User: The target is a DUF1330 domain-containing protein from Bacteroidota: MAITLMVSIKVEDFAKWKAAFDAAASMREKMGIKILGIFQEVVDERSVSLISEYPSLEVAKAILASPEWEAAQQKAGVIGGFQVTYFNKVQ
The starting binder is a nanobody: QVQLAESGGGLVQPGGSLRLSCSASGGTVRLFNMGWYRQAPGKQRELVASILLVGDGETNYADSVKGRFTISRDNVEKRVYLEMNNLKPEDTAVYYCNAVALYSEYWGQGTQVTVSS

Computed backbone of the complex, before any changes:
């Protein structure tokens, strides 16, 4: 059952982070991950939130628990505490 | 380093069937997706079928093979199969096994499938 995630992060530089994010698009497609939206906070452009859909909670948790994923976030310049919320889509 | 070994290609008549197999060995990286791509002469490599190795094994198929091809997995042996039925001349291509970990991707050497009278 597909699951919706909201991920909120702080990045050191938006352009750097966005380039790394875009470079992983093929991999996300193969994992069945769909990006529903990318948002910047109205005042601080380095505060970024993503809404995405994963194939299941199990897949999402396996990916986010991976050391490779953590290393990629650091390399992309994620500098703030990672906030993840899992949702059931109502509408 | 993950290594992929393909088998099962060959020559078959139109309407025939083949079963491809691919096994992954080596490396300690977790694989999340495995599947098959194909490339015919003069064409770009295209997805044929893929399956997630985590969760319920959600599948993805190219429109041109839906209803004719079936992908399946054996997670214990880190192996995937492609059952190809009702083969057509346009299915002729080199078929490549693909495996995807986070931020890395692995390819087999390819196996030829030829559908011809």
């Amino acid at each position: 059952m597909a699951i919706t995630l909201m991920v909120s992060i702080k990045v050191e530089d938006f352009a750097k982070w966005k380039a790394a994010f875009d470079a992983a698009a093929s991999m996300r497609e193969k994992m069945g991950i769909k990006i529903l939206g990318i948002f910047q906070e109205v005042v601080d452009e380095r505060s970024v939130s993503l809404i995405s859909e994963y194939p299941s909670l199990e897949v999402a948790k396996a990916i986010l628990a991976s050391p490779e994923w953590e290393a990629a976030q650091q390399k992309a310049g994620v500098i703030g505490g990672f906030q993840v919320t899992y949702f059931n889509k109502v509408q | 380093q993950v290594q992929l070994a393909e088998s099962g290609g060959g020559l078959v008549q139109p309407g025939g069937s083949l079963r491809l197999s691919c096994s992954a060995s080596g490396g300690t990286v977790r694989l999340f997706n495995m599947g098959w791509y194909r490339q015919a002469p003069g064409k770009q490599r295209e997805l044929v079928a893929s399956i997630l190795l985590v969760g319920d094994g959600e599948t993805n198929y190219a429109d041109s093979v839906k209803g004719r091809f079936t992908i399946s997995r054996d997670n214990v042996e880190k192996r995937v199969y492609l059952e190809m039925n009702n083969l057509k001349p346009e299915d002729t291509a080199v078929y490549y096994c693909n495996a995807v970990a986070l931020y890395s991707e692995y390819w087999g050497q390819g196996t030829q499938v030829t559908v011809s009278s």
With each chain numbered sequentially, not by an antibody scheme, how does the nanobody sit?

Advisor: Every structure and binding effect here is a computer prediction, not a measurement. The nanobody lies against a mostly helical face of the target. In CDR1, V29 touches target E68, F32 rests on target M31, A62 and I63, and N33 meets target K30. In CDR2, L52 covers target M31 and P55, and V54 meets target E58 and V59. In CDR3, L102 and Y103 lie around target W69, while V100 and E105 contact target K30.

User: The first round makes the binder edit V29R. What happens?

Advisor: V29 rests against target E68. With arginine there, the design is predicted to bind more tightly, so V29R is kept. R29 only grazes E68, and binder L102 loses contact with target W69, so the contacts don't explain the gain. A long polar side chain may simply suit this acidic neighbourhood better than valine.

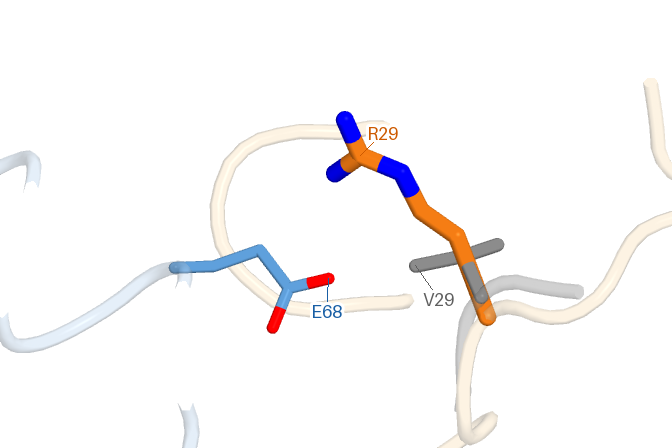
V29R is shown near target E68, with the old side chain gray, the new one orange and target residues blue. Here and below, any dashes link polar atoms that lie close in one sampled model; the text counts only contacts that most of the models share.

User: What does F32W do to the best design so far?

Advisor: F32 sits on a hydrophobic patch formed by target M31, A62 and I63. The variant is predicted to bind much more weakly and is dropped. It has no reliable placement on the target, so its contacts can't be read, but tryptophan's larger ring may not fit the patch.

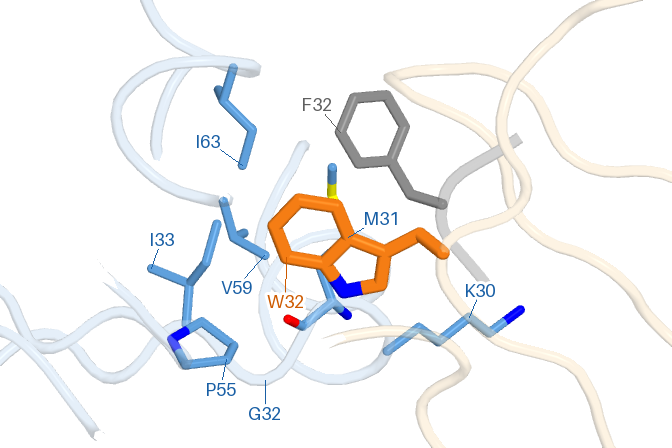
F32W is shown with target residues including M31, V59 and I63.

User: And F32N together with E105Y?

Advisor: Besides F32 on its patch, this replaces E105, which forms a salt bridge with target K30. Far weaker binding is predicted, with no dependable pose, and neither edit stays. Losing a hydrophobic ring or a charge pair could each be costly, and this round can't separate them.

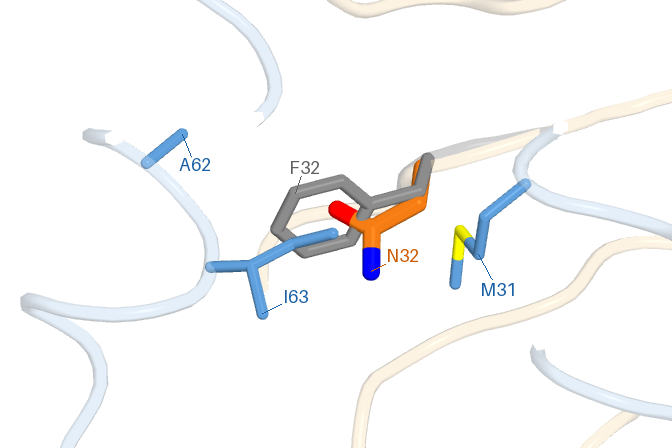
F32N, laid onto the earlier design's pose, is shown with target M31, A62 and I63.

User: How about E58Y in the binder?

Advisor: Binder E58, in CDR2, only brushes target P55. The tyrosine version is predicted to bind more weakly and is set aside. Y58 makes no lasting contact with the target, and the contacts offer no clear reason for the loss.

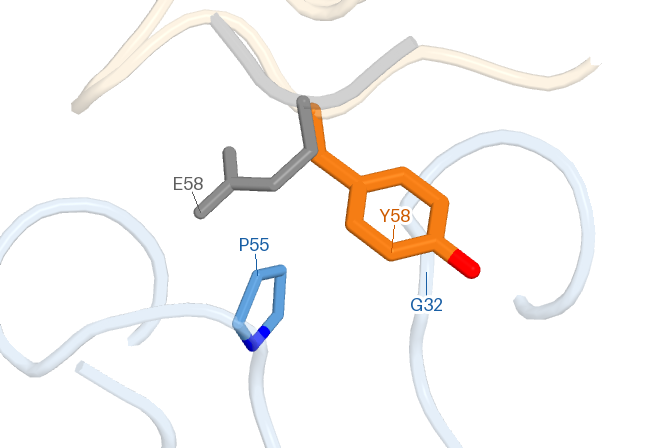
Binder edit E58Y is shown with target G32 and P55.

User: What comes of N33Y with E58K?

Advisor: N33 hydrogen-bonds to the backbone of target K30, and binder E58 again has just its light touch on target P55. Together, the edits give a design predicted to bind more tightly, and both are carried forward. Y33 lies against K30, binder N98 gains a hydrogen bond to that lysine, and K58 has no steady partner. An aromatic ring can suit lysine's long hydrocarbon stem, but neither edit can be credited alone.

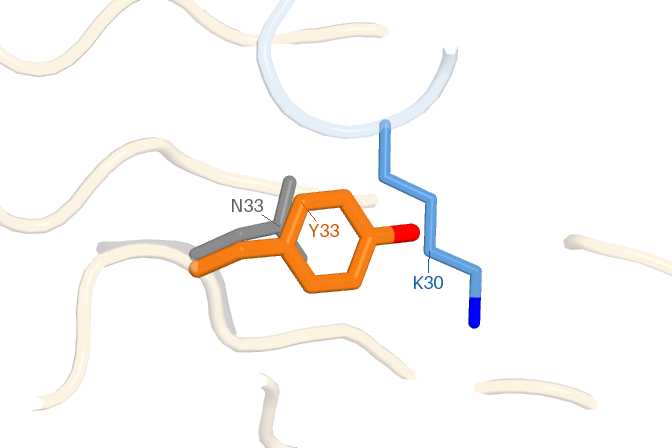
N33Y is shown beside target K30.

User: What if that tyrosine is then changed, with Y33V?

Advisor: Y33 leans on target K30. With valine, the design is predicted to bind about as tightly, and the tyrosine stays. V33 touches target M31 instead, binder N98 loses its hydrogen bond to K30, and binder L102 gains contact with target E68. These changes may offset one another, which suggests that the ring is not essential.

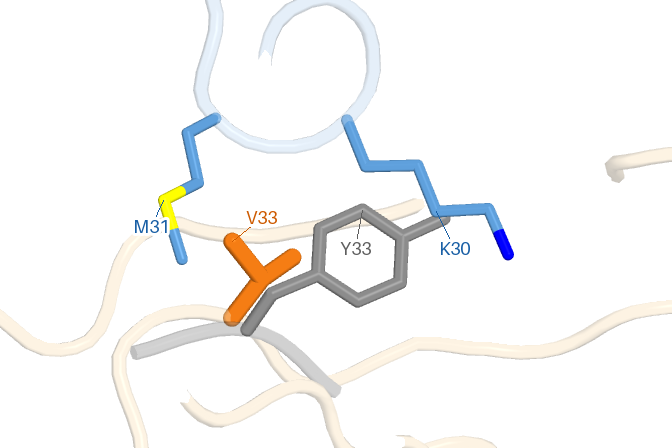
Y33V is shown with target K30 and M31.

User: What about V54G?

Advisor: V54 presses against target E58 and V59. Removing its side chain yields a design predicted to bind more tightly, which becomes the best design so far. G54 just skims V59, but other binder residues adjust: R30 forms a salt bridge with target E58, R29 settles against target E68, and F32 trades target A62 for V59. Glycine's small size and flexibility probably let the neighbouring loops seat better.

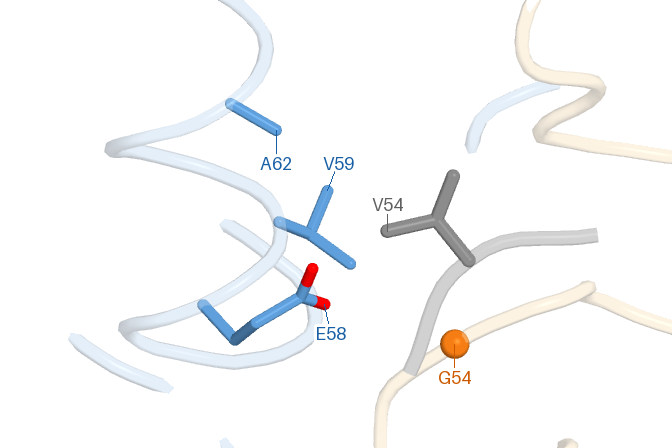
V54G is shown with target E58, V59 and A62.

User: How does F32R with Y33H fare?

Advisor: F32 now rests on target M31, V59 and I63, and Y33 on target K30. This pair is predicted to bind far more weakly and is discarded. No trustworthy pose emerges. Putting arginine's charge on a hydrophobic patch is a plausible cause, though the histidine may contribute.

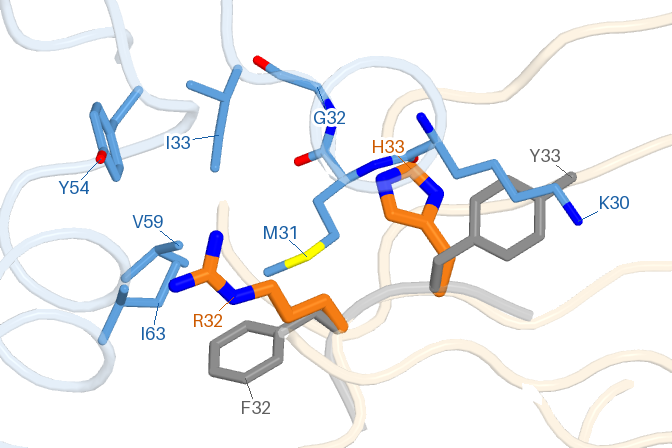
F32R and Y33H, laid onto the earlier design's pose, are shown with target residues including K30, M31, V59 and I63.

User: And Y33I with G55E?

Advisor: Y33 contacts target K30, while binder G55 lightly touches target P55, S56 and V59. The prediction is much weaker binding, so both edits are left behind. I33 moves to target M31. E55 lies against target E58 and makes a backbone hydrogen bond with it, but this brings like charges together. Binder L52 also loses target M31 and G32. Repulsion or a displaced CDR2 could be responsible, although the edits aren't separated here.

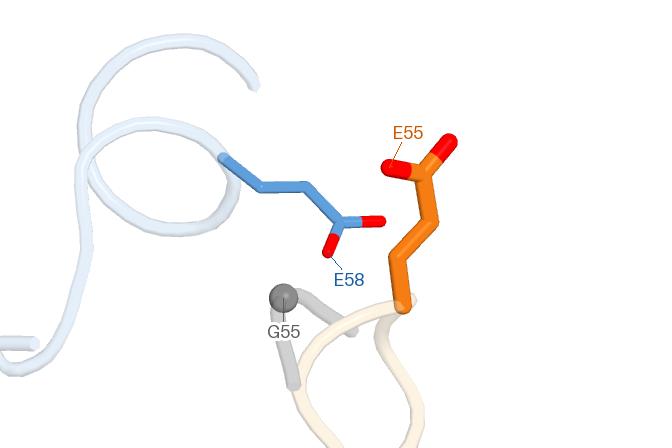
G55E is shown near target E58, with the old binder laid onto the new pose.

User: What does L102R do in CDR3?

Advisor: L102 nestles among target M27, M31, I63, E68 and W69. With arginine, the nanobody is predicted to bind much more weakly, so leucine stays. The variant has no reliable pose. Although E68 offers an opposite charge, the site is mainly hydrophobic, and burying arginine there is probably too costly.

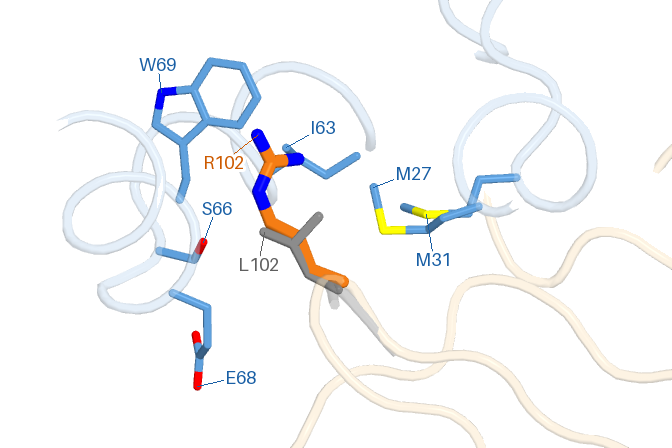
L102R, laid onto the earlier design's pose, is shown with target M27, M31, I63, S66, E68 and W69.

User: And next door, A101V?

Advisor: A101 makes only faint contact with target M27. Even so, the variant is predicted to bind far more weakly and is not kept. Its placement is uncertain, and so slight a contact doesn't explain the result. A branched side chain might disturb the loop shape that positions binder L102 and Y103.

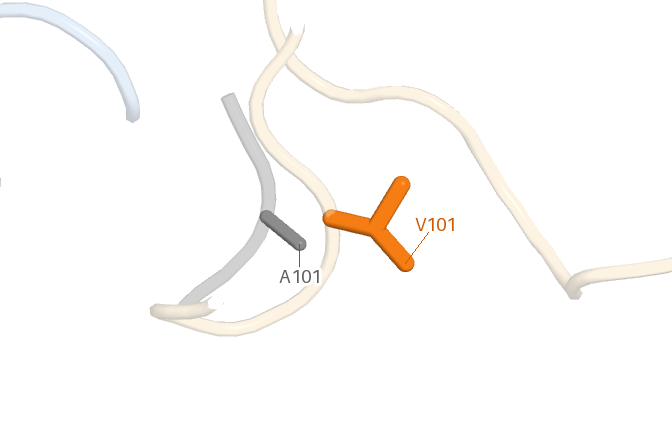
A101V is shown with no target residue close enough to be drawn.

User: What happens with G54F?

Advisor: G54 just skims target V59. Phenylalanine gives a design predicted to bind much more weakly, and glycine remains. F54 does contact target P55 and V59, and binder Y103 gains target W69, but binder L52 comes away from target M31, G32 and P55. The ring seems to take up room that L52 needs. Along with the valine result, this suggests that bulk at binder position 54 is a liability.

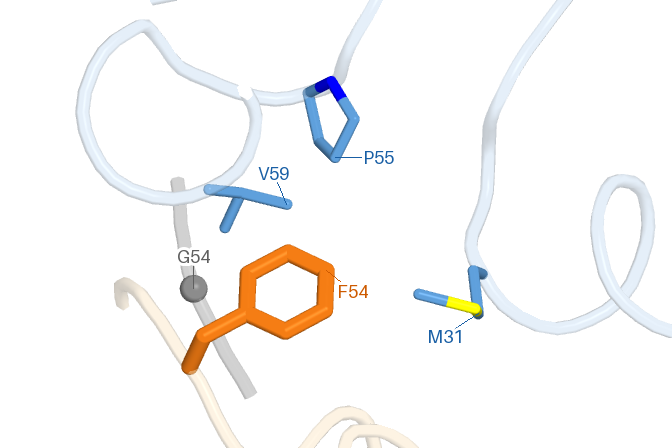
G54F is shown with target M31, P55 and V59.

User: How about G55M on its own?

Advisor: Binder G55 sits lightly by target P55, S56 and V59. Much weaker binding is predicted for methionine, so it is dropped. Like the earlier glutamate, M55 lies against target E58 with a backbone hydrogen bond, and binder L52 loses target G32. Since an uncharged side chain also fares poorly, repulsion need not explain the earlier loss. The loop probably relies on glycine's small size or backbone freedom.

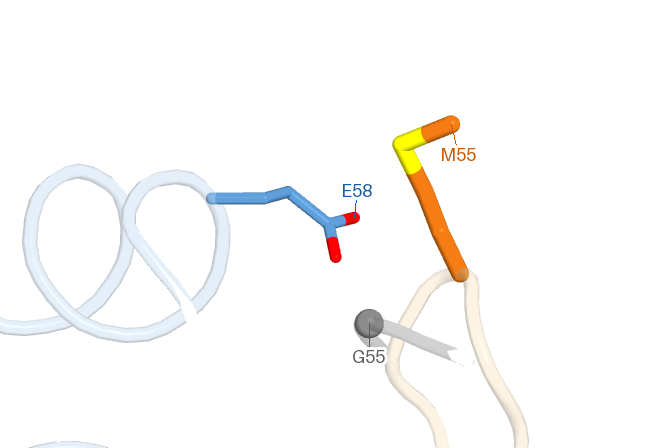
G55M is shown near target E58, with the old binder laid onto the new pose.

User: What does F32V give?

Advisor: F32 covers target M31, V59 and I63. The valine variant is predicted to bind far more weakly, and phenylalanine is retained. There is no dependable pose to inspect, but valine may be too short to fill the patch. Because the larger tryptophan also loses heavily, size and shape seem to matter as well as hydrophobicity.

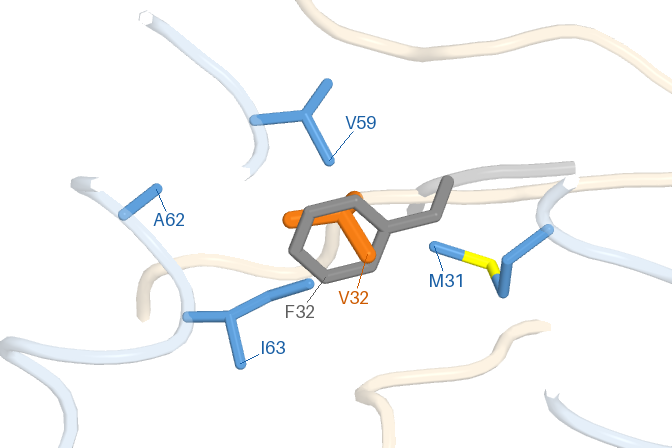
F32V is shown with target M31, V59, A62 and I63.

User: And Y103S?

Advisor: Y103 lies across target M27, E68 and A72. With serine, the design is predicted to bind much more weakly, so the edit is discarded. The model can't place this variant with confidence. Serine keeps a hydroxyl but lacks the ring's reach and broad surface, which are probably what this spot requires.

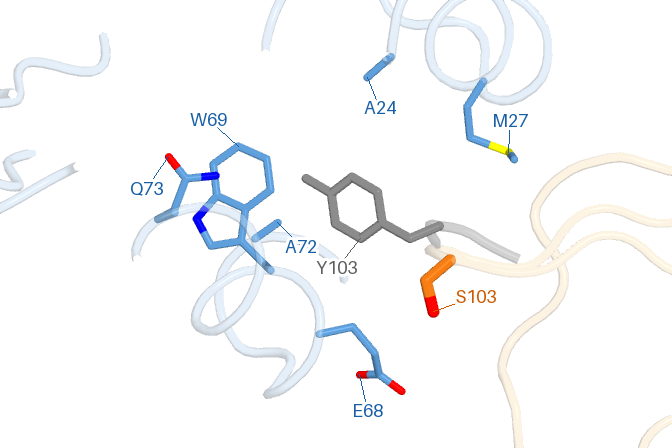
Y103S is shown with target A24, M27, E68, W69, A72 and Q73.

User: What about R29Q?

Advisor: In the best design so far, R29 rests against target E68 and forms a salt bridge with it. The glutamine version is predicted to bind about equally well, and R29 stays. Q29 keeps the contact without the salt bridge. The charge therefore seems dispensable, and arginine's advantage over valine may come from being long and polar.

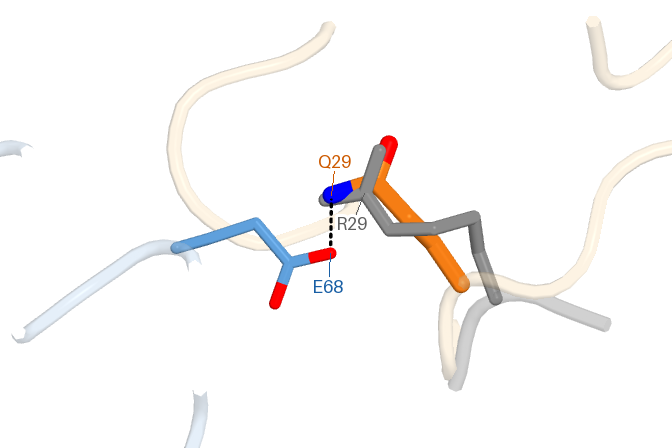
R29Q is shown beside target E68.

User: Which design comes out best overall?

Advisor: It carries V29R, N33Y, V54G and E58K, and is predicted to bind much more tightly than the start, with a confidently modelled interface.
Its sequence is: QVQLAESGGGLVQPGGSLRLSCSASGGTRRLFYMGWYRQAPGKQRELVASILLGGDGKTNYADSVKGRFTISRDNVEKRVYLEMNNLKPEDTAVYYCNAVALYSEYWGQGTQVTVSS

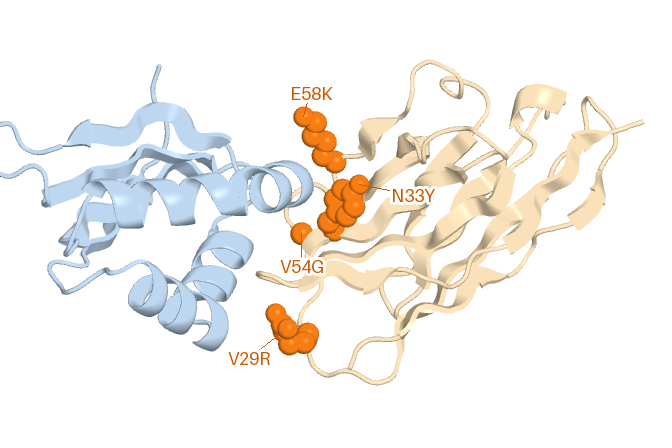
The whole final complex shows the target in pale blue, the binder in pale orange, and side chains that differ from the start as orange spheres.

User: So what does this target want from a binder?

Advisor: The predictions favor close hydrophobic cover of its helical face: phenylalanine at binder position 32 over target M31, V59 and I63, leucine at 102 among target M27, M31, I63 and W69, and tyrosine at 103 by target M27, E68 and A72. They also favor a small alanine at binder 101 and glycines at 54 and 55, which appear to let binder L52 stay seated.

Polar contacts surround that core. Target K30 forms a salt bridge with binder E105 and hydrogen bonds with binder Y37 and N98, while target E58 pairs with binder R30, though none of these binder residues is edited alone. There is more freedom at binder 29, where arginine or glutamine serves, and at 33, where tyrosine or valine does.

The predictions argue against resizing F32, shrinking Y103, putting charge into the hydrophobic core, adding bulk at binder 54, 55 or 101, and using tyrosine at binder 58. A new contact is a poor trade when it pulls a neighbouring residue off the target.